# Designing a minibinder for CutA

The target is the divalent-cation tolerance protein CutA from Streptosporangiales.

Target sequence: MTRHVEVHVTTDSREEAEHIVDVAVASRVAAGAQISGPIVSTYWWQGEIQRNNEYLILMKTTTDRLDDLVVVVREAHSYETPEIVAVPIEGGLADYLNWITEETTVSRKGE

Starting binder sequence: SKLFAVELGNRVLIIRITEKKKYVSIFDEDERALYNMKIIPGKKPSVKLEKEELERFKELLKEFLENVEMPEEMKEVAEEAYELIEKLIEELER

Predicted starting complex, target first:
Amino acid sequence: MTRHVEVHVTTDSREEAEHIVDVAVASRVAAGAQISGPIVSTYWWQGEIQRNNEYLILMKTTTDRLDDLVVVVREAHSYETPEIVAVPIEGGLADYLNWITEETTVSRKGE
Amino acid sequence: SKLFAVELGNRVLIIRITEKKKYVSIFDEDERALYNMKIIPGKKPSVKLEKEELERFKELLKEFLENVEMPEEMKEVAEEAYELIEKLIEELER
């Protein structure tokens, strides 16, 4: 049974966010992506609360492609340890979920 | 910006051209590896690859250039990336 996930990634530039989504979708490790931003990130860093503008990426994929997606995002990302988290999609419009599976399933022989 | 992608076996070549930068990437599903280069005119190319990975990236680019038709603009970018990788490898061998 195919399981679907929404993957969240943050980055500090619109240009990098665009690069990440383009590579992830074009390599078919994600079916689609949205970029939101600028957003405000608040977090502890080196003993101080930081507040920075970032961009949030939402990507749709399957659990089967998640490891491939992590490799692609990590390599395309400027951070050494980027925020990459997967959230299970427990349900949704069946045609949409099937589309996620179809676009992330790659046929090599017999194409 | 312009985005081009083409498949060859279990690999995808991805070329992205923006106003200021060019990106050349190959994702290899068998290796689970992304080979990625950022090209900014007038500057050294930006890569996060060791010598062995650069050699592999070069080999993969050659396979695409020899076996896949692509628009001339994209072919030129792929050829530029190939030449830049060769220069980077030569620098590492000194």

All structures and binding outcomes here are computed predictions, and none has been measured.

## Round 1

Q: What does p.Arg32His/p.Asn36Arg, on the binder's fourth strand, do to the starting design?

A: Predicted affinity falls, so the start remains the running best. His32 trades arginine's salt bridges to target Asp67 and Asp68 for a hydrogen bond to Asp68. Arg36 gains a hydrogen bond to the backbone of target Glu75. The lost charge pairing may outweigh that gain, but neither mutation is isolated.

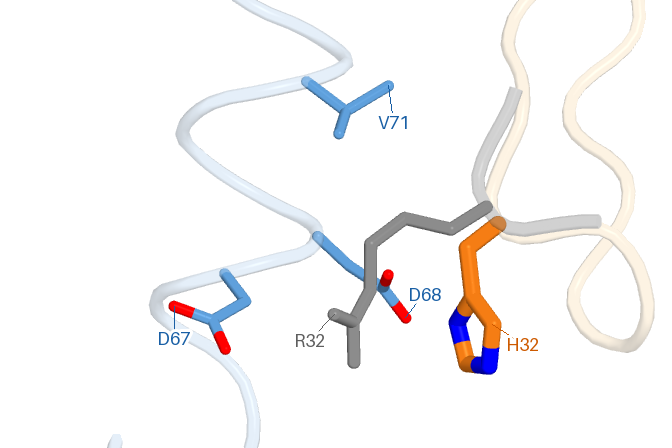
The p.Arg32His mutation near target Asp67, Asp68 and Val71, with the old side chain gray, the new one orange and target residues blue. Throughout, dashed lines are the polar contacts of just the one model drawn; some don't hold up in repeat predictions, and the text doesn't count them.

## Round 2

Q: How does p.Leu34Phe, on the same strand, fare?

A: Computed binding goes up, making this the running best. Like leucine, Phe34 rests against target Val23, Val72 and Glu75, and its larger ring probably fills this mostly hydrophobic patch better. Meanwhile, binder Arg16 leaves target Glu18 and gains a hydrogen bond to target His19.

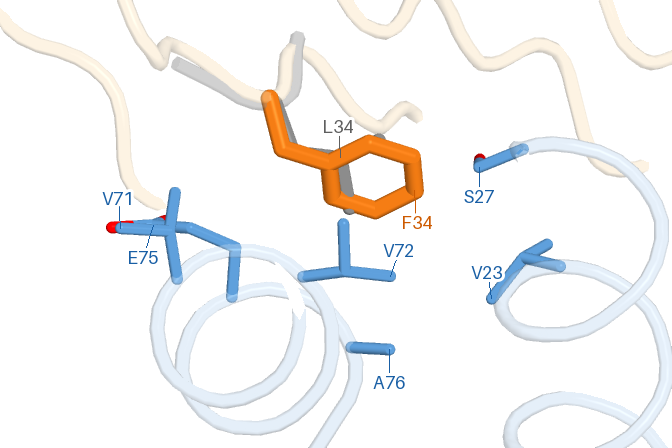
The p.Leu34Phe mutation among target Val23, Val72 and Glu75.

## Round 3

Q: What follows from p.Arg16His/p.Arg32Gly, on the second and fourth strands?

A: Predicted affinity falls sharply, and the pair is dropped. His16 still hydrogen-bonds to target His19 but lacks arginine's salt bridges to Glu15 and Asp22. Gly32 gives up those to target Asp67 and Asp68. Either loss could contribute.

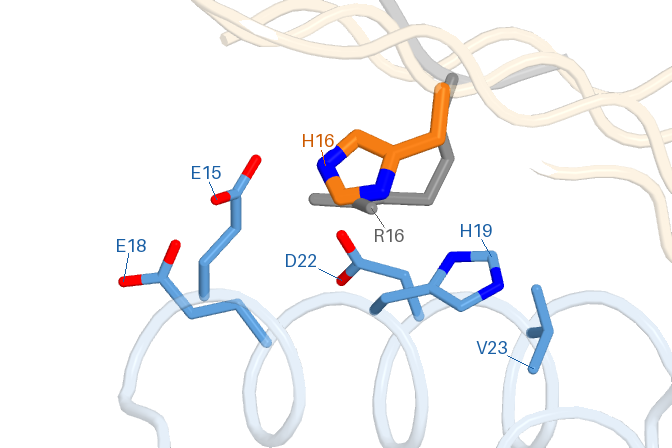
The p.Arg16His mutation facing target Glu15, His19 and Asp22.

## Round 4

Q: What does p.Arg16His do alone?

A: Computed binding goes down steeply, so Arg16 stays. His16 hydrogen-bonds to target His19 and Asp22, but the salt bridges vanish. Target Glu15 also loses binder Tyr23, meeting binder Thr18 and Lys21 instead. Shorter and mostly neutral, histidine seems poorly suited to spanning this acidic stretch of helix.

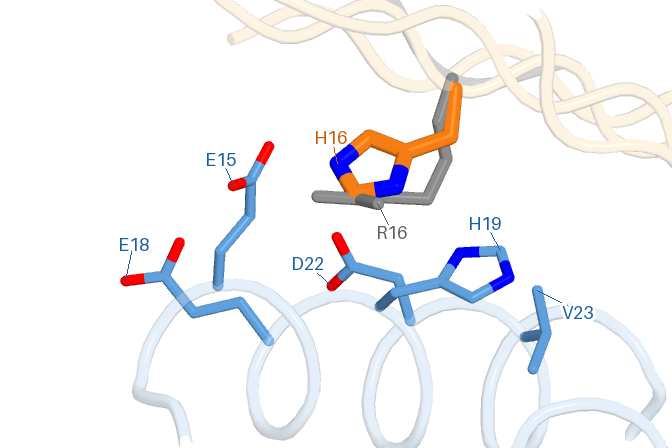
The p.Arg16His mutation beside target Glu15, His19 and Asp22.

## Round 5

Q: What happens with p.Phe57Tyr, in the binder's first helix?

A: Predicted affinity holds about level, and the running best stands. Neither ring makes lasting contact with the target, so the added hydroxyl presumably has no partner there.

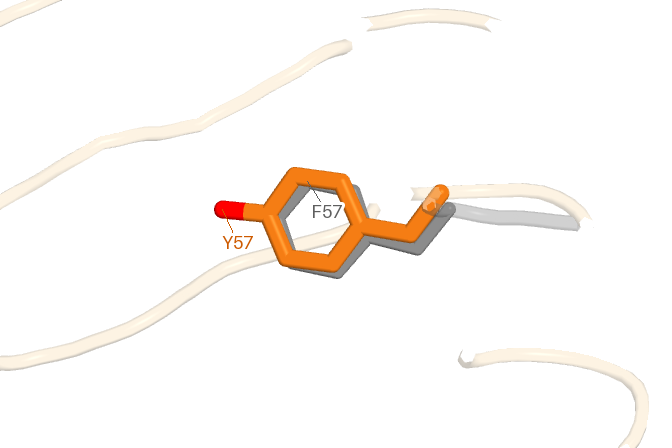
The p.Phe57Tyr mutation, with no target residue near enough to draw.

## Round 6

Q: How does the binder respond to p.Lys21His/p.Ser25Arg, in a loop and the third strand?

A: Computed binding goes down a long way, and both are discarded. Lys21 only grazes target Glu15, while Ser25 brushes target His19 and Val23. The mutant cannot be placed reliably on the target, so its contacts offer no explanation. Crowding by the long arginine is one possibility.

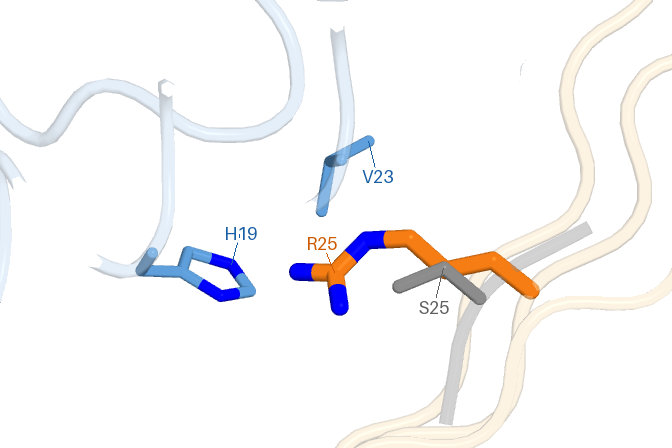
The p.Ser25Arg mutation near target His19 and Val23.

## Round 7

Q: What comes of p.Arg32Gly/p.Phe34Leu, both on the fourth strand?

A: Predicted affinity falls, leaving the running best in place. Gly32 loses the salt bridges to target Asp67 and Asp68. Leu34 touches the same residues as phenylalanine, but binder Arg16 loses its hydrogen bond to target His19. Undoing round 2 could itself explain the decline, so glycine's share is unclear.

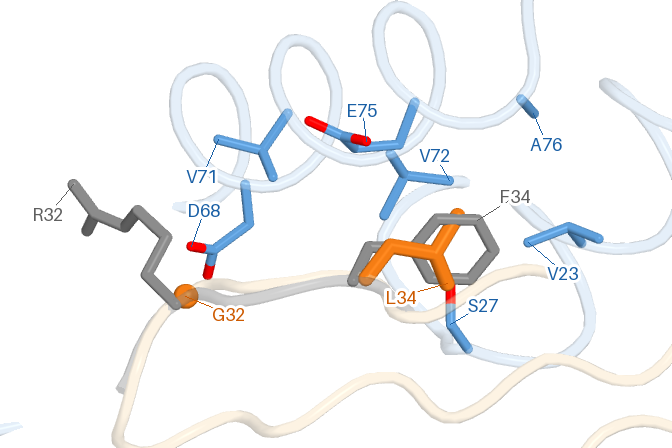
The p.Arg32Gly/p.Phe34Leu pair with target Val23, Asp68, Val71, Val72 and Glu75.

## Round 8

Q: What is the effect of p.Ser25Glu, on the third strand?

A: Computed binding goes down sharply, and Ser25 is retained. Glu25 gains a hydrogen bond to target His19, but binder Arg16 loses its own. Target Glu15 also loses its salt bridge to Arg16 and its hydrogen bond to binder Tyr23. The new contact appears to disrupt a more valuable network.

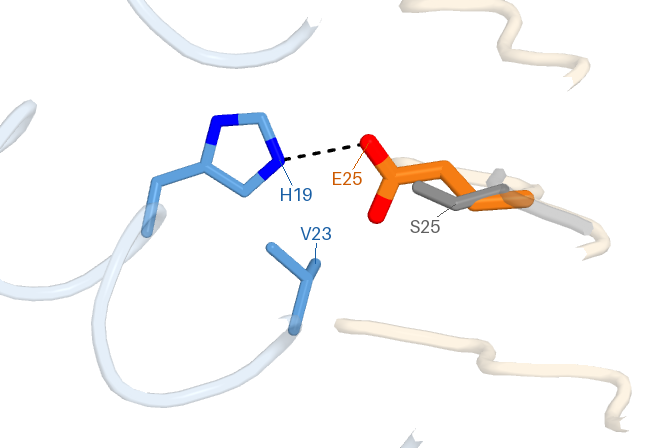
The p.Ser25Glu mutation next to target His19 and Val23.

## Round 9

Q: How does p.Arg16Met/p.Glu29Leu, which makes a strand position and a loop position hydrophobic, turn out?

A: Predicted affinity falls, and neither is kept. Met16 still lies against target His19 and Leu29 against target Val106, but the salt bridges to target Glu15, Asp22 and Arg65 disappear. The decline is milder than with His16, perhaps because flexible methionine fits better or because Leu29 removes repulsion from target Asp68.

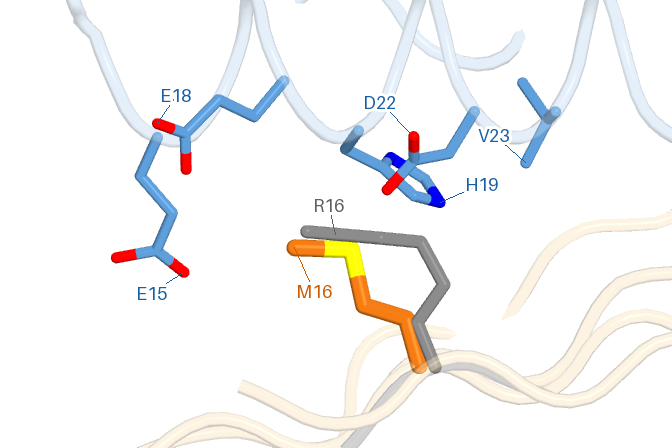
The p.Arg16Met mutation opposite target Glu15, His19 and Asp22.

## Round 10

Q: What about p.Leu3Tyr/p.Arg32Glu, on the first and fourth strands?

A: Computed binding goes down heavily, so the running best stands. Tyr3 keeps leucine's contact with target Asp22, hydrogen-bonds to its backbone and reaches target Ala26. Glu32 replaces salt bridges with a negative charge beside target Asp68. Repulsion is a plausible cause, though tyrosine may contribute.

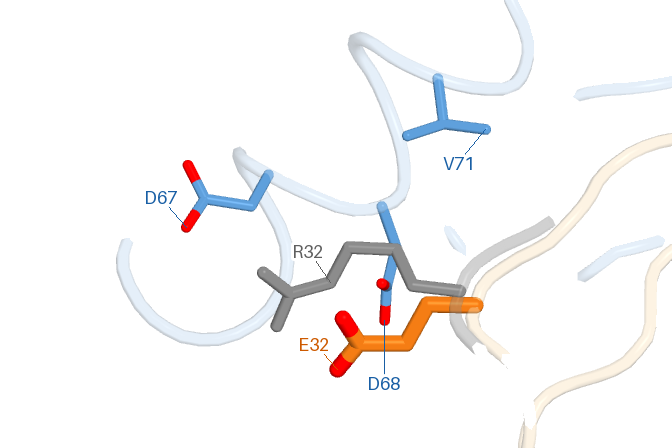
The p.Arg32Glu mutation near target Asp67, Asp68 and Val71.

## Round 11

Q: What do the loop mutations p.Lys20Asn/p.Glu29Asp bring?

A: Predicted affinity rises, and both join Phe34 in the running best. Binder position 20 has no persistent target contact before or after. Like glutamate, the shorter Asp29 pairs with target Arg65, touches Val106 and sits near the like-charged Asp68. These contacts do not explain the gain, and neither mutation can be credited alone.

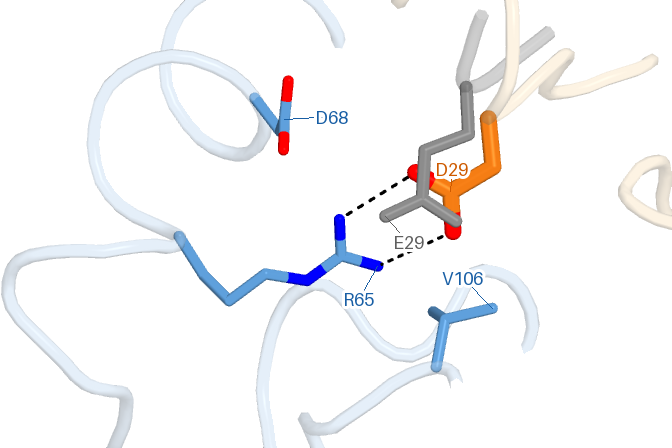
The p.Glu29Asp mutation with target Arg65, Asp68 and Val106.

## Round 12

Q: How does p.Arg16His behave in this new running best?

A: Predicted affinity again falls steeply, and arginine stays. His16 holds on to target His19 without the salt bridges to Glu15 and Asp22. Binder Thr18 replaces Tyr23 as a hydrogen-bond partner for target Glu15, apparently without making up the loss.

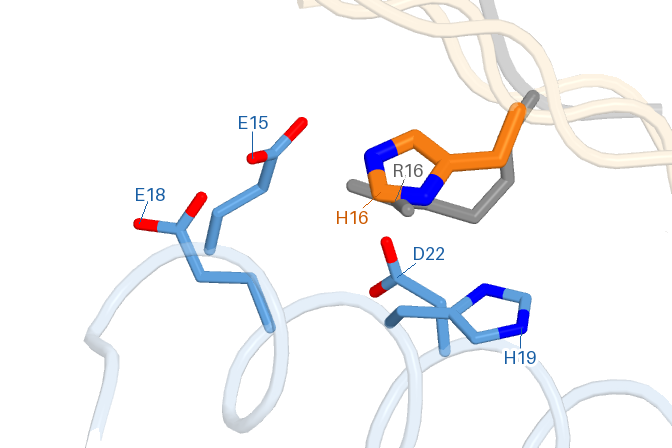
The p.Arg16His mutation alongside target Glu15, Glu18, His19 and Asp22.

## Round 13

Q: What results from p.Arg16His/p.Ile17Glu, neighbors on the second strand?

A: Computed binding goes down sharply, and the pair is set aside. His16 touches target His19 but forms neither a hydrogen bond nor salt bridges. Binder position 17 makes no consistent target contact in either form. Given round 12, histidine alone could account for the result.

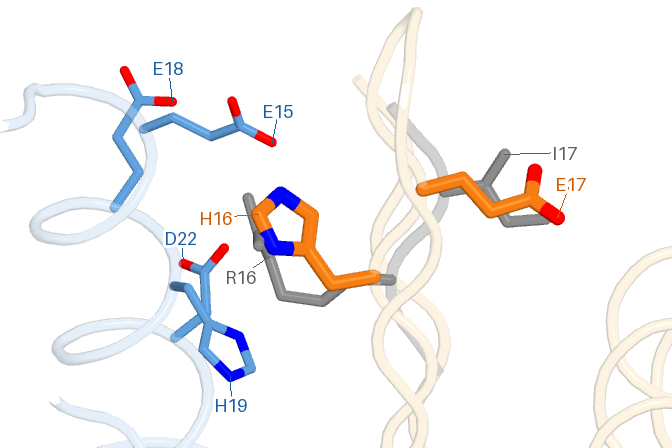
The p.Arg16His/p.Ile17Glu pair with target Glu15, Glu18, His19 and Asp22.

## Round 14

Q: Where does p.Arg16Ala/p.Ser25His, on the second and third strands, lead?

A: Predicted affinity falls far below the running best, which is retained. His25 hydrogen-bonds to target His19 and leans on Val23, while Ala16 scarcely reaches His19 and forms no salt bridges. Binder Tyr23 also loses target Glu15. Engaging His19 from another position seems an inadequate substitute for arginine's network.

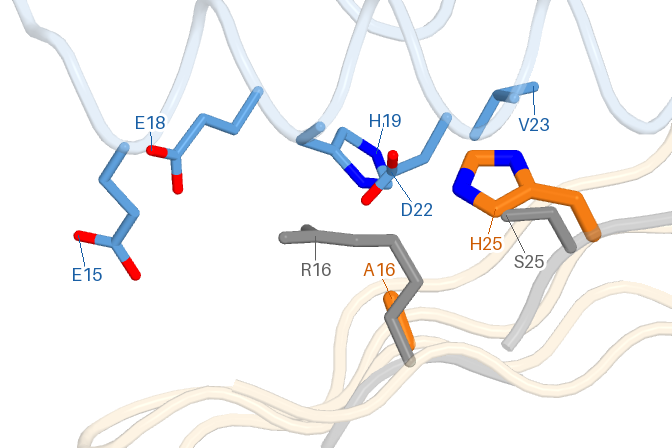
The p.Arg16Ala/p.Ser25His pair facing target Glu15, His19, Asp22 and Val23.

## Round 15

Q: How does p.Leu3Ala/p.Phe34Tyr, on the first and fourth strands, compare?

A: Computed binding goes down by a wide margin, and neither carries forward. Ala3 nearly loses touch with target Asp22. Tyr34 keeps target Val72 and Glu75 but loses Val23, and binder Arg16 and Asn36 stop hydrogen-bonding to target His19. Reduced packing, a hydroxyl in a hydrophobic patch, or both may be responsible.

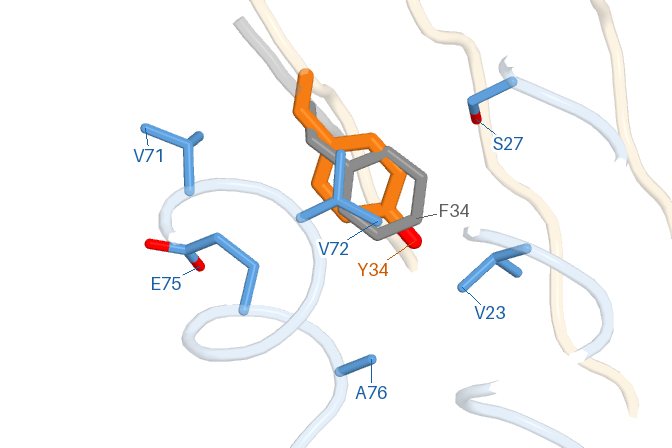
The p.Phe34Tyr mutation among target Val23, Val72 and Glu75.

## Round 16

Q: What does p.Arg32Tyr do on the fourth strand?

A: Predicted affinity falls sharply, so Arg32 remains. Its salt bridge to target Asp68 gives way to simple contact with the ring. Designs carrying His32 or Gly32 also lack that bridge yet decline less, suggesting that tyrosine's rigid bulk adds a cost of its own.

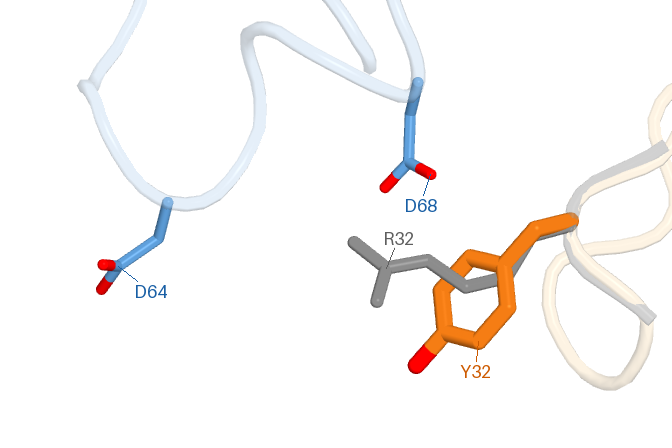
The p.Arg32Tyr mutation beside target Asp64 and Asp68.

## Round 17

Q: What happens with p.Phe27Tyr/p.Leu49Phe, in the third strand and a loop?

A: Computed binding is essentially unchanged, and the pair is not adopted. Tyr27 keeps target Ser27, Val29 and Val72 but loses Asp68. Phe49 settles against target Glu75, which leucine only skims. The mutations may each be neutral or may offset one another.

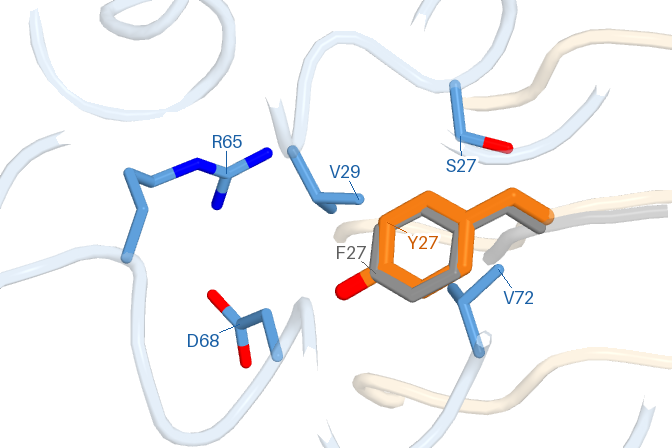
The p.Phe27Tyr mutation near target Ser27, Val29, Asp68 and Val72.

## What the predictions favor

The best design overall comes from round 11 and carries p.Lys20Asn/p.Glu29Asp/p.Leu34Phe. Its predicted affinity is far above that of the start, and its interface is modelled with confidence.

Final binder sequence: SKLFAVELGNRVLIIRITENKKYVSIFDDDERAFYNMKIIPGKKPSVKLEKEELERFKELLKEFLENVEMPEEMKEVAEEAYELIEKLIEELER

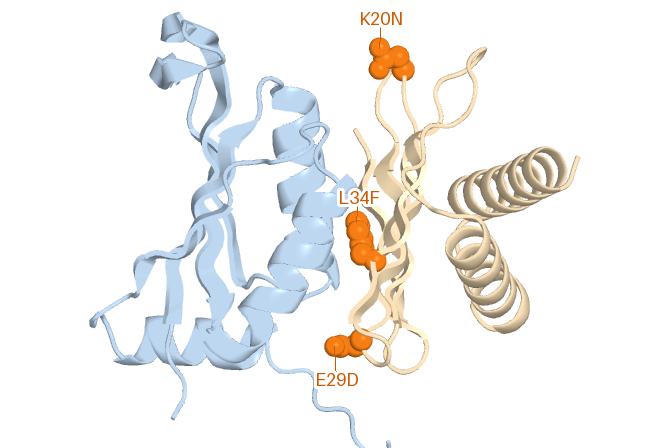
The final complex, with the target pale blue, the binder pale orange and side chains that differ from the start as orange spheres.

Against CutA, the predictions favor binder strands that present a hydrophobic center flanked by complementary charges. In the center, binder Phe34 covers target Val23 and Val72 and is preferred to leucine. Binder Ile14 and Phe27 extend that surface, and tyrosine appears tolerated at 27, at least alongside Phe49.

On the flanks, the predictions favor long, positive side chains: binder Arg16 for target Glu15, His19 and Asp22, and binder Arg32 for target Asp68. Binder Tyr23 and Asn36 add hydrogen bonds around Arg16, and the small Ser25 seems to leave that network intact. In the binder's loops, Asn20 and Asp29 are favored as a pair, with Asp29 meeting target Arg65.

The predictions argue against replacing either arginine, especially with histidine at 16 or tyrosine at 32. They also disfavor enlarging binder Ser25, most clearly to glutamate, and combining Ala3 with Tyr34. Before counting a new hydrogen bond as a gain, check which existing contacts it displaces.